Interviewer: How does a binder cover a surface where aromatic and aliphatic side chains lie among both acids and bases? That is the problem posed by this bacterial RelE/ParE family toxin, from a type II toxin-antitoxin system.

The target is: MTLPGTARVEAAPNFLANLEGAHAFFVLQDADTAAARLAKLKSELREMVAILSWSPGSGRPARFMGTKSAQTRLKTAAVEQLAEQAGLPSLREYVIDRHIVLYAHSDNTVVLLAIKHQRQLIYAADTLPNTD

The starting 67-residue minibinder is: SQEEKMEALIKLLKKVYKRTEKYAIKYIKKGKEEYKDLIENNIWLLGMLTKLLKRAGKEYEEIVKSQ

The two are predicted to dock like this:
């Protein structure tokens, strides 16, 4: 898909780690189909990038952040802190079939922060920087 | 081009709609909450894509009028 874009879209290290985790999970489920499943996911990610570059605010407000459980809020806070470190004020989610992408954005910049399977309640973030 | 953007949005809308229909059928057959969540998420996505298509249509009309 080739939409004209106005915003820069970047991937944070945590997003890339989550994507590798999704690939590893596909292999564990069925090694014979894992490559096709990853290719499909990557194609859907490219579609998402085109849309977000044209309209960064297209995602929905991050709905797992504020009202679920205290434990969920603590784990999500690690990812929100990554967005704050990037200097981007808005936090949203974009739906990709069986996966959901968490991203931060301004009017002209998008940073992909995390990706999870729809069945996962929380995004994986290995560490909070500077937890002391 | 703007025409290519609108074609891409229409193609994606059709894909998401068909996928949502498949999940609805599976939810009826199996009853798993996973399929309910997938339906809700994809319905949200359909709404967002429809808004983008309407905006792209307005932008196309403005470009044509300015020529």
């Amino acid at each position: 898909m080739t939409l004209p874009g106005t915003a820069r879209v970047e991937a944070a290290p945590n997003f890339l780690a989550n994507l590798e985790g999704a690939h590893a999970f596909f292999v564990l489920q069925d090694a014979d189909t894992a490559a096709a499943r990853l290719a499909k996911l990557k194609s859907e990610l490219r579609e998402m990038v085109a849309i977000l570059s044209w309209s960064p605010g297209s995602g929905r407000p991050a709905r797992f952040m504020g009202t679920k459980s205290a434990q969920t809020r603590l784990k999500t806070a690690a990812v929100e802190q990554l967005a704050e470190q990037a200097g981007l004020p808005s936090l949203r989610e974009y739906v990709i079939d069986r996966h959901i992408v968490l991203y931060a954005h301004s009017d002209n910049t998008v940073v992909l922060l995390a990706i999870k399977h729809q069945r996962q309640l929380i995004y994986a973030a290995d560490t909070l920087p500077n937890t002391d | 081009s703007q025409e290519e953007k609108m074609e891409a949005l229409i193609k994606l809308l059709k894909k998401v709609y068909k996928r949502t229909e498949k999940y609805a059928i599976k939810y009826i057959k199996k009853g798993k909450e996973e399929y309910k969540d997938l339906i809700e998420n994809n319905i949200w996505l359909l709404g967002m894509l429809t808004k983008l298509l309407k905006r792209a249509g307005k932008e196309y009309e403005e470009i044509v009028k300015s020529q």

Designer: That design is our first reference, the best so far, against which a trial is judged. All structures and binding outcomes here are computed, not measured.

Interviewer: On binder helix 2, Asp37 grazes target Gln118, and Leu38 rests against target Arg98 and Gln118. Where does Asp37→Glu with Leu38→Glu stand in predicted binding?

Designer: Far behind the reference, with no reliable pose. Losing leucine's packing may hurt, but this trial cannot separate the swaps.

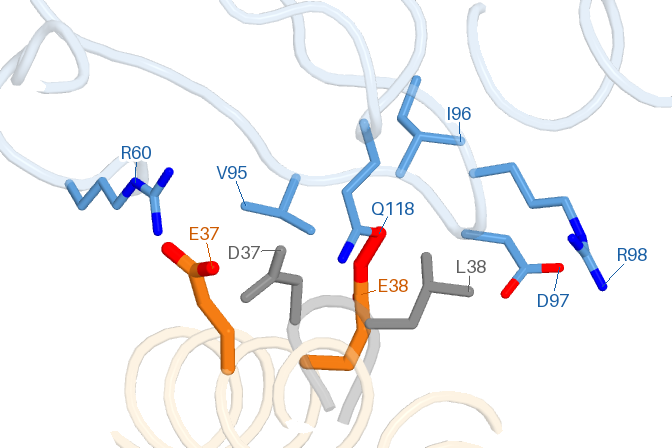
Leu38→Glu and Asp37→Glu near target Arg98 and Gln118, with old side chains gray, new ones orange and target residues blue. Each close-up shows one of several predicted models, with close polar atoms joined by dashes; the text counts only contacts that most of the models share.

Interviewer: Binder Asn42 brushes target Asp97, while binder Trp44 covers target Gly59 and Arg60. Is predicted binding diminished by Asn42→Trp with Trp44→Ser?

Designer: Yes, greatly, and the binder cannot be placed with confidence. Serine may leave a gap, the new tryptophan may crowd its neighbours, or both.

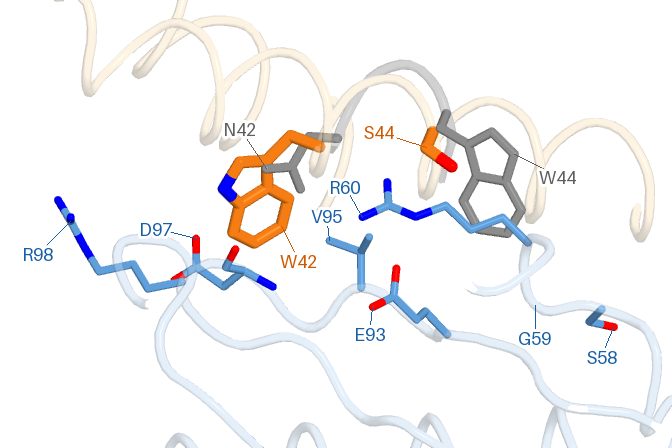
Trp44→Ser and Asn42→Trp, overlaid on the earlier pose, near target Gly59, Arg60 and Asp97.

Interviewer: Leu9, on binder helix 1, lies against target Trp54. Does Leu9→Val, with Leu38→Ile beside target Arg98 and Gln118, leave affinity intact?

Designer: No, predicted affinity drops. Val9 hardly reaches target Ile51 and Trp54, Ile38 keeps only Gln118, and binder Glu34 loses its salt bridge to Arg98. Side chains that branch near the backbone may lack leucine's reach at either site.

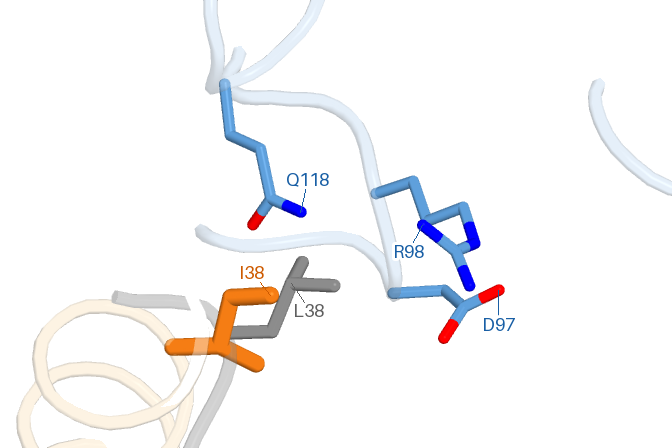
Leu38→Ile near target Asp97, Arg98 and Gln118.

Interviewer: Binder Asn41 hydrogen-bonds to target Arg60 and Arg63 and contacts target Val95; binder Glu59 skims target Trp54. Is Asn41→Trp with Glu59→Met predicted to be an improvement?

Designer: No, a large step backward, without a dependable pose. Trading a small hydrogen-bonding amide for a bulky ring is a plausible cause, though Met59 may contribute.

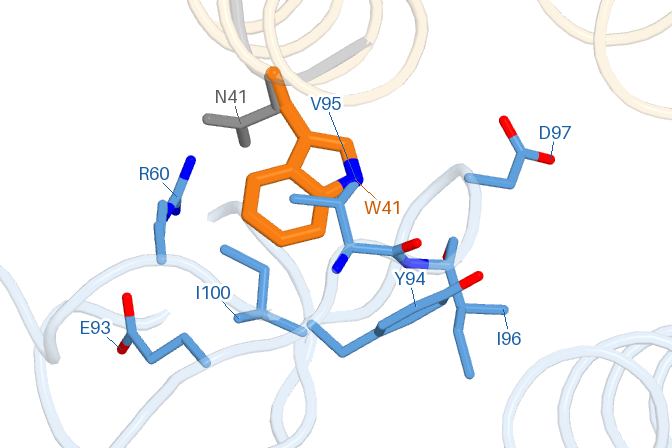
Asn41→Trp, overlaid on the earlier pose, near target Arg60 and Val95.

Interviewer: Back at binder Asn42, which just reaches target Asp97, where does Asn42→Leu stand?

Designer: Behind the reference in predicted binding. Leucine meets target Val95, and binder Glu34 switches its salt bridge from target Arg98 to Arg119. The added nonpolar contact may not repay disturbing this polar neighbourhood.

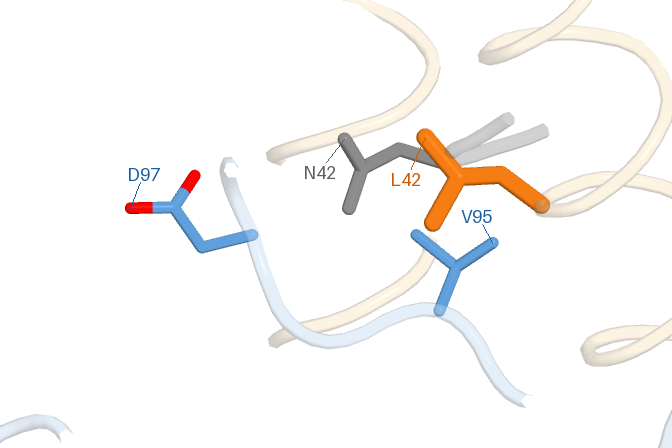
Asn42→Leu near target Val95 and Asp97.

Interviewer: Binder Leu52 sits against target Trp54. Is modelled binding diminished by Leu52→Ile?

Designer: Yes. Isoleucine contacts target Ser55 instead, binder Ala56 loses Trp54, and binder Trp44 loses target Gly59. Since these isomers are similarly hydrophobic, shape probably makes the difference.

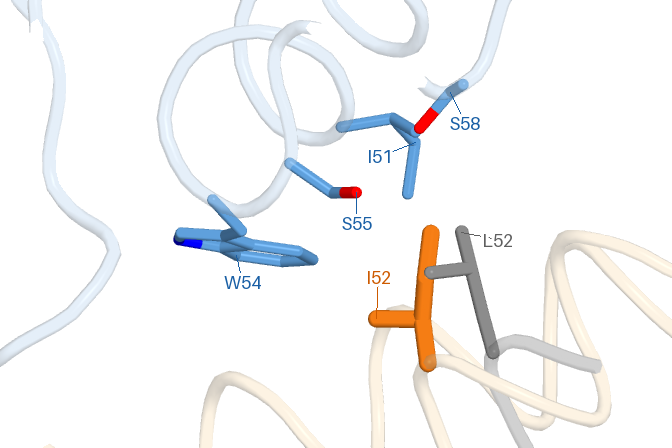
Leu52→Ile near target Trp54 and Ser55.

Interviewer: Does Asp37→Glu alone, at that glancing contact with target Gln118, leave affinity intact?

Designer: Yes, predicted affinity is about the same, so the starting design remains the reference. Glutamate forms a salt bridge with target Arg119, perhaps worth little because water competes for both charges. This points to Leu38→Glu as the harmful swap in the first trial.

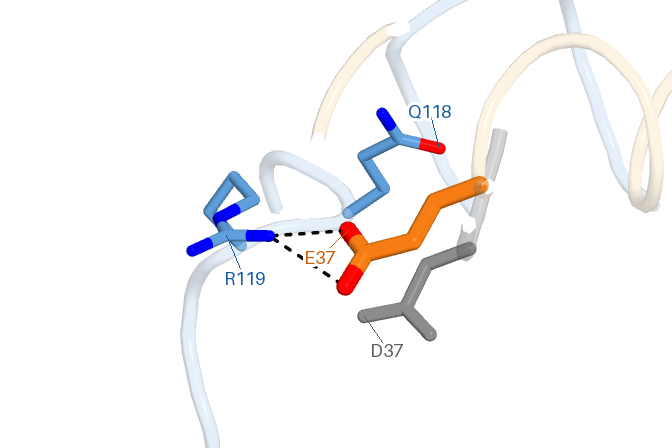
Asp37→Glu near target Gln118 and Arg119.

Interviewer: Binder Arg19 forms salt bridges with target Glu44 and Asp97. Is Arg19→Glu predicted to improve on the reference?

Designer: No, it is a major setback, and no trustworthy pose emerges. Reversing the charge beside two acids probably turns attraction into repulsion.

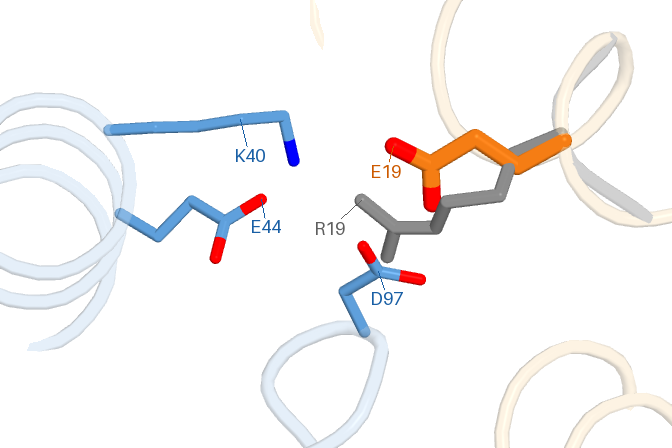
Arg19→Glu, overlaid on the earlier pose, near target Lys40, Glu44 and Asp97.

Interviewer: Binder Leu45 leans on target Tyr94. Where does Leu45→Lys stand when paired with Asp37→Glu, next to target Gln118?

Designer: Far ahead in predicted binding, and both swaps enter the new reference. Glu37 again pairs with target Arg119. Lys45 keeps the Tyr94 contact and adds a hydrogen bond to the backbone of target Val95. Its hydrocarbon stem can stand in for leucine while its amine reaches a carbonyl oxygen. Because Glu37 alone changes little, lysine probably supplies the gain, although it may depend on that partner.

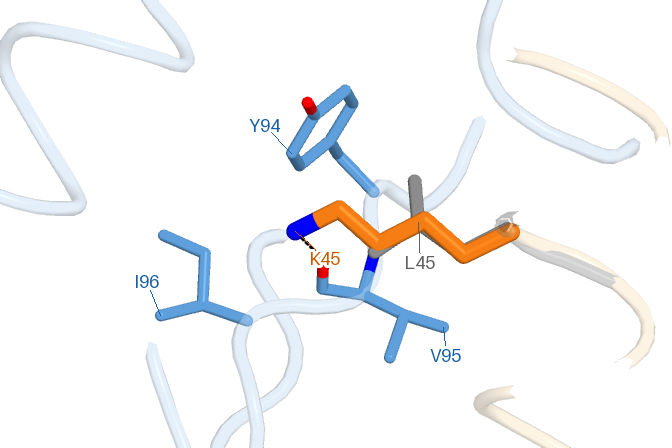
Leu45→Lys near target Tyr94, Val95 and Ile96.

Interviewer: Binder Lys15 forms a salt bridge with target Glu47, and binder Trp44 now spans target Ser58, Gly59, Arg60 and Val95. Is predicted binding diminished by Lys15→His with Trp44→Tyr?

Designer: Yes, severely, leaving the pose uncertain. Histidine is shorter and mostly neutral, and tyrosine offers less ring surface, so either could be responsible.

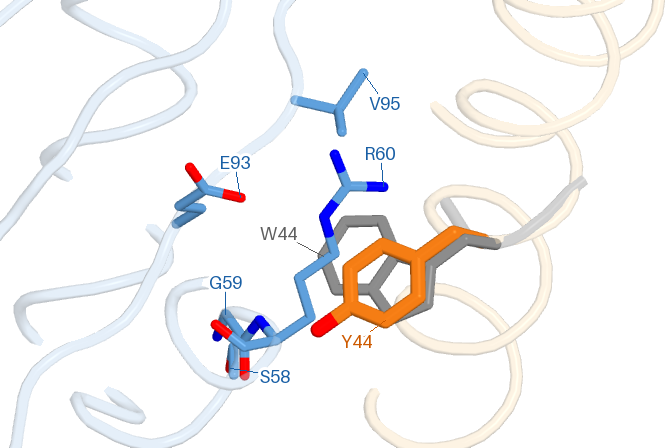
Trp44→Tyr, overlaid on the earlier pose, near target Gly59, Arg60 and Val95.

Interviewer: Binder Glu34 pairs with target Arg98 and touches target Arg119; binder Lys45 holds target Tyr94 and Val95. Does Glu34→Gln with Lys45→Arg leave affinity intact?

Designer: No, computed affinity drops sharply. Arg45 keeps Tyr94 but lacks the backbone hydrogen bond, and Gln34 only brushes target Arg98 and Gln118. The binder shifts, separating its Arg19 from target Asp97. Arginine's broad tip may not fit where an amine does, but the lost acid could matter too.

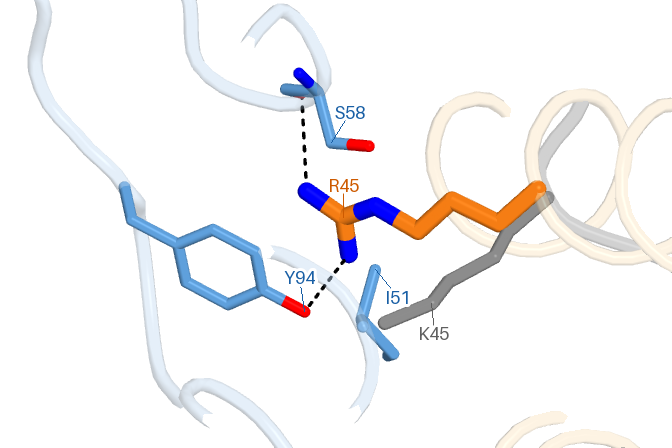
Lys45→Arg near target Ile51, Ser58 and Tyr94, with the old binder overlaid on the new pose.

Interviewer: Binder Glu62 has no lasting contact with the target. Is Glu62→Ile predicted to be an improvement?

Designer: No, a step backward. Isoleucine makes no consistent contact either, and binder Lys26 is no longer near the like charge of target Arg98. The contacts do not explain this loss.

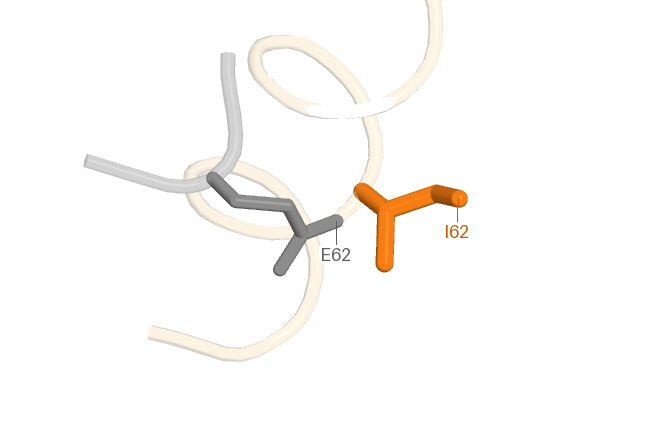
Glu62→Ile, with the old binder overlaid on the new pose and no target residue close enough to draw.

Interviewer: Tyr23, on binder helix 1, hydrogen-bonds to target Asp97. Where does Tyr23→Arg stand?

Designer: Ahead in predicted binding, so it becomes the reference. Arg23 lies against Asp97 and forms salt bridges with both it and target Glu44, while binder Arg19 gives up Asp97. Further along the helix, binder Lys5 leaves target Trp54 for target Thr2 and Pro4, and binder Met6 also meets Pro4. Engaging both acids apparently outweighs sitting near the positive target Lys40.

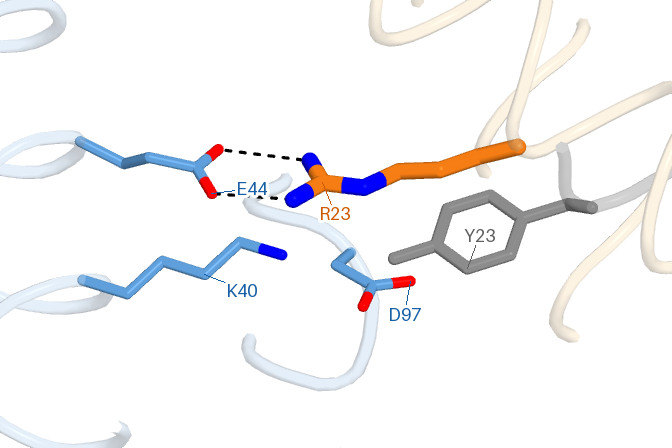
Tyr23→Arg near target Lys40, Glu44 and Asp97, with the old binder overlaid on the new pose.

Interviewer: Binder Leu9 now contacts target Pro4 and Trp54, and Arg23 links those acids. Is modelled binding diminished by Leu9→Ile with Arg23→Leu?

Designer: Yes, greatly. Leu23 scarcely reaches target Asp97, and Ile9 only grazes target Ile51 and Trp54. The binder shifts, gaining other contacts on those two residues but losing its hold on target Thr2 and Pro4. The missing salt bridges are a likely cause, though Ile9 may share the blame.

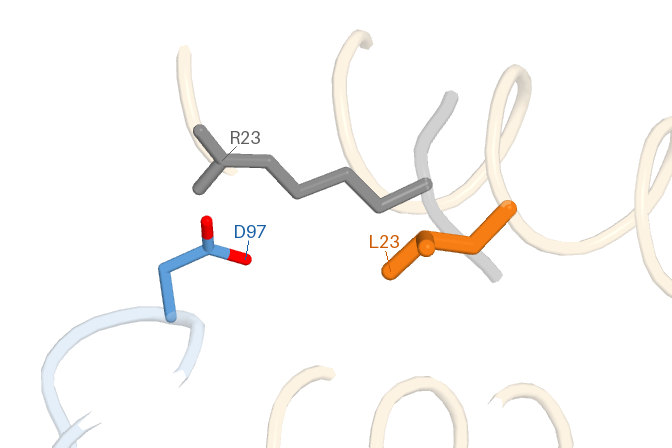
Arg23→Leu near target Asp97, with the old binder overlaid on the new pose.

Interviewer: Binder Ala8 rests on target Met1. Does Ala8→Ser leave affinity intact?

Designer: Yes, expected affinity is roughly unchanged, and the reference keeps alanine. Serine lightly touches target Thr2 and Leu3, suggesting that this edge accepts either small side chain.

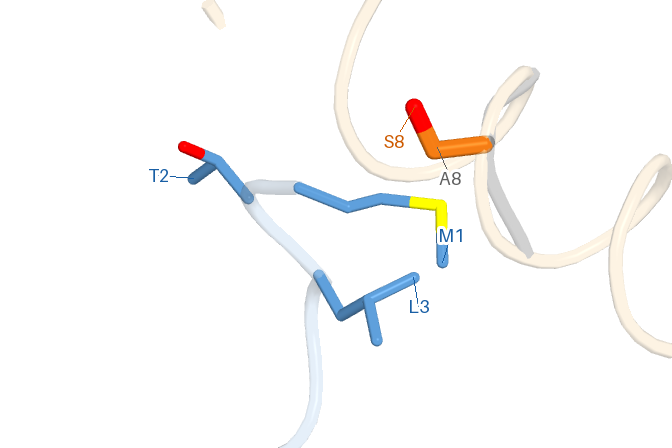
Ala8→Ser near target Met1, Thr2 and Leu3.

Interviewer: With binder Arg23 bridging target Glu44 and Asp97, is Arg23→Gln predicted to be an improvement?

Designer: No, a long step backward. Glutamine makes only faint contact with Asp97. The pose moves, and although binder Lys15 picks up Glu44, binder Lys5 leaves the target's N-terminal residues. A shorter, neutral side chain seems unable to replace arginine here, even when polar.

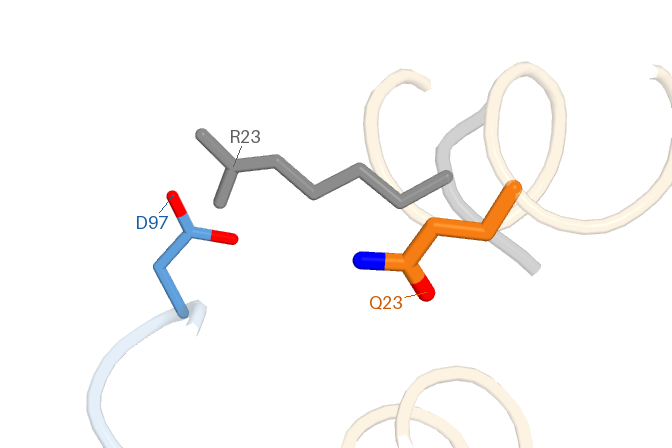
Arg23→Gln near target Asp97, with the old binder overlaid on the new pose.

Interviewer: Which design is best overall?

Designer: The one carrying Tyr23→Arg, Asp37→Glu and Leu45→Lys. It is predicted to bind far better than the start, with a confidently modelled interface.

Its sequence is: SQEEKMEALIKLLKKVYKRTEKRAIKYIKKGKEEYKELIENNIWKLGMLTKLLKRAGKEYEEIVKSQ

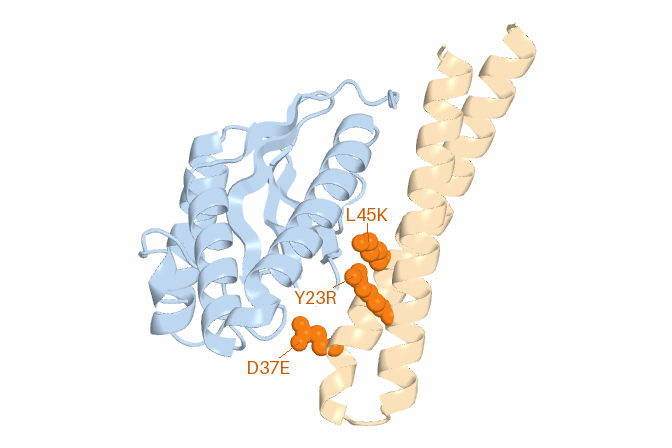
The final complex, with the target pale blue, the binder pale orange and the side chains changed from the start as orange spheres.

Interviewer: What does this target want from a binder?

Designer: On helix 1, the predictions favor long, positive side chains: Lys15, Arg19 and Arg23 facing the target's acidic patch of Glu44, Glu47 and Asp97. On helix 2, they favor Lys45, which combines packing against target Tyr94 with a hydrogen bond to the target's Val95 backbone.

They also favor binder Leu52 against target Trp54 and Leu38 against target Arg98 and Gln118. Leucine at binder position 9, a small amide at 41 and a broad tryptophan at 44 look worth keeping, though that evidence comes from paired swaps. Binder positions 8 and 37 tolerate the modest changes tried.

The predictions argue against an acid at binder position 19 or, probably, 38, against glutamine at 23, and against leucine at 42. Even swaps that look conservative deserve caution: moving a single methyl group at position 52 is enough to weaken predicted binding.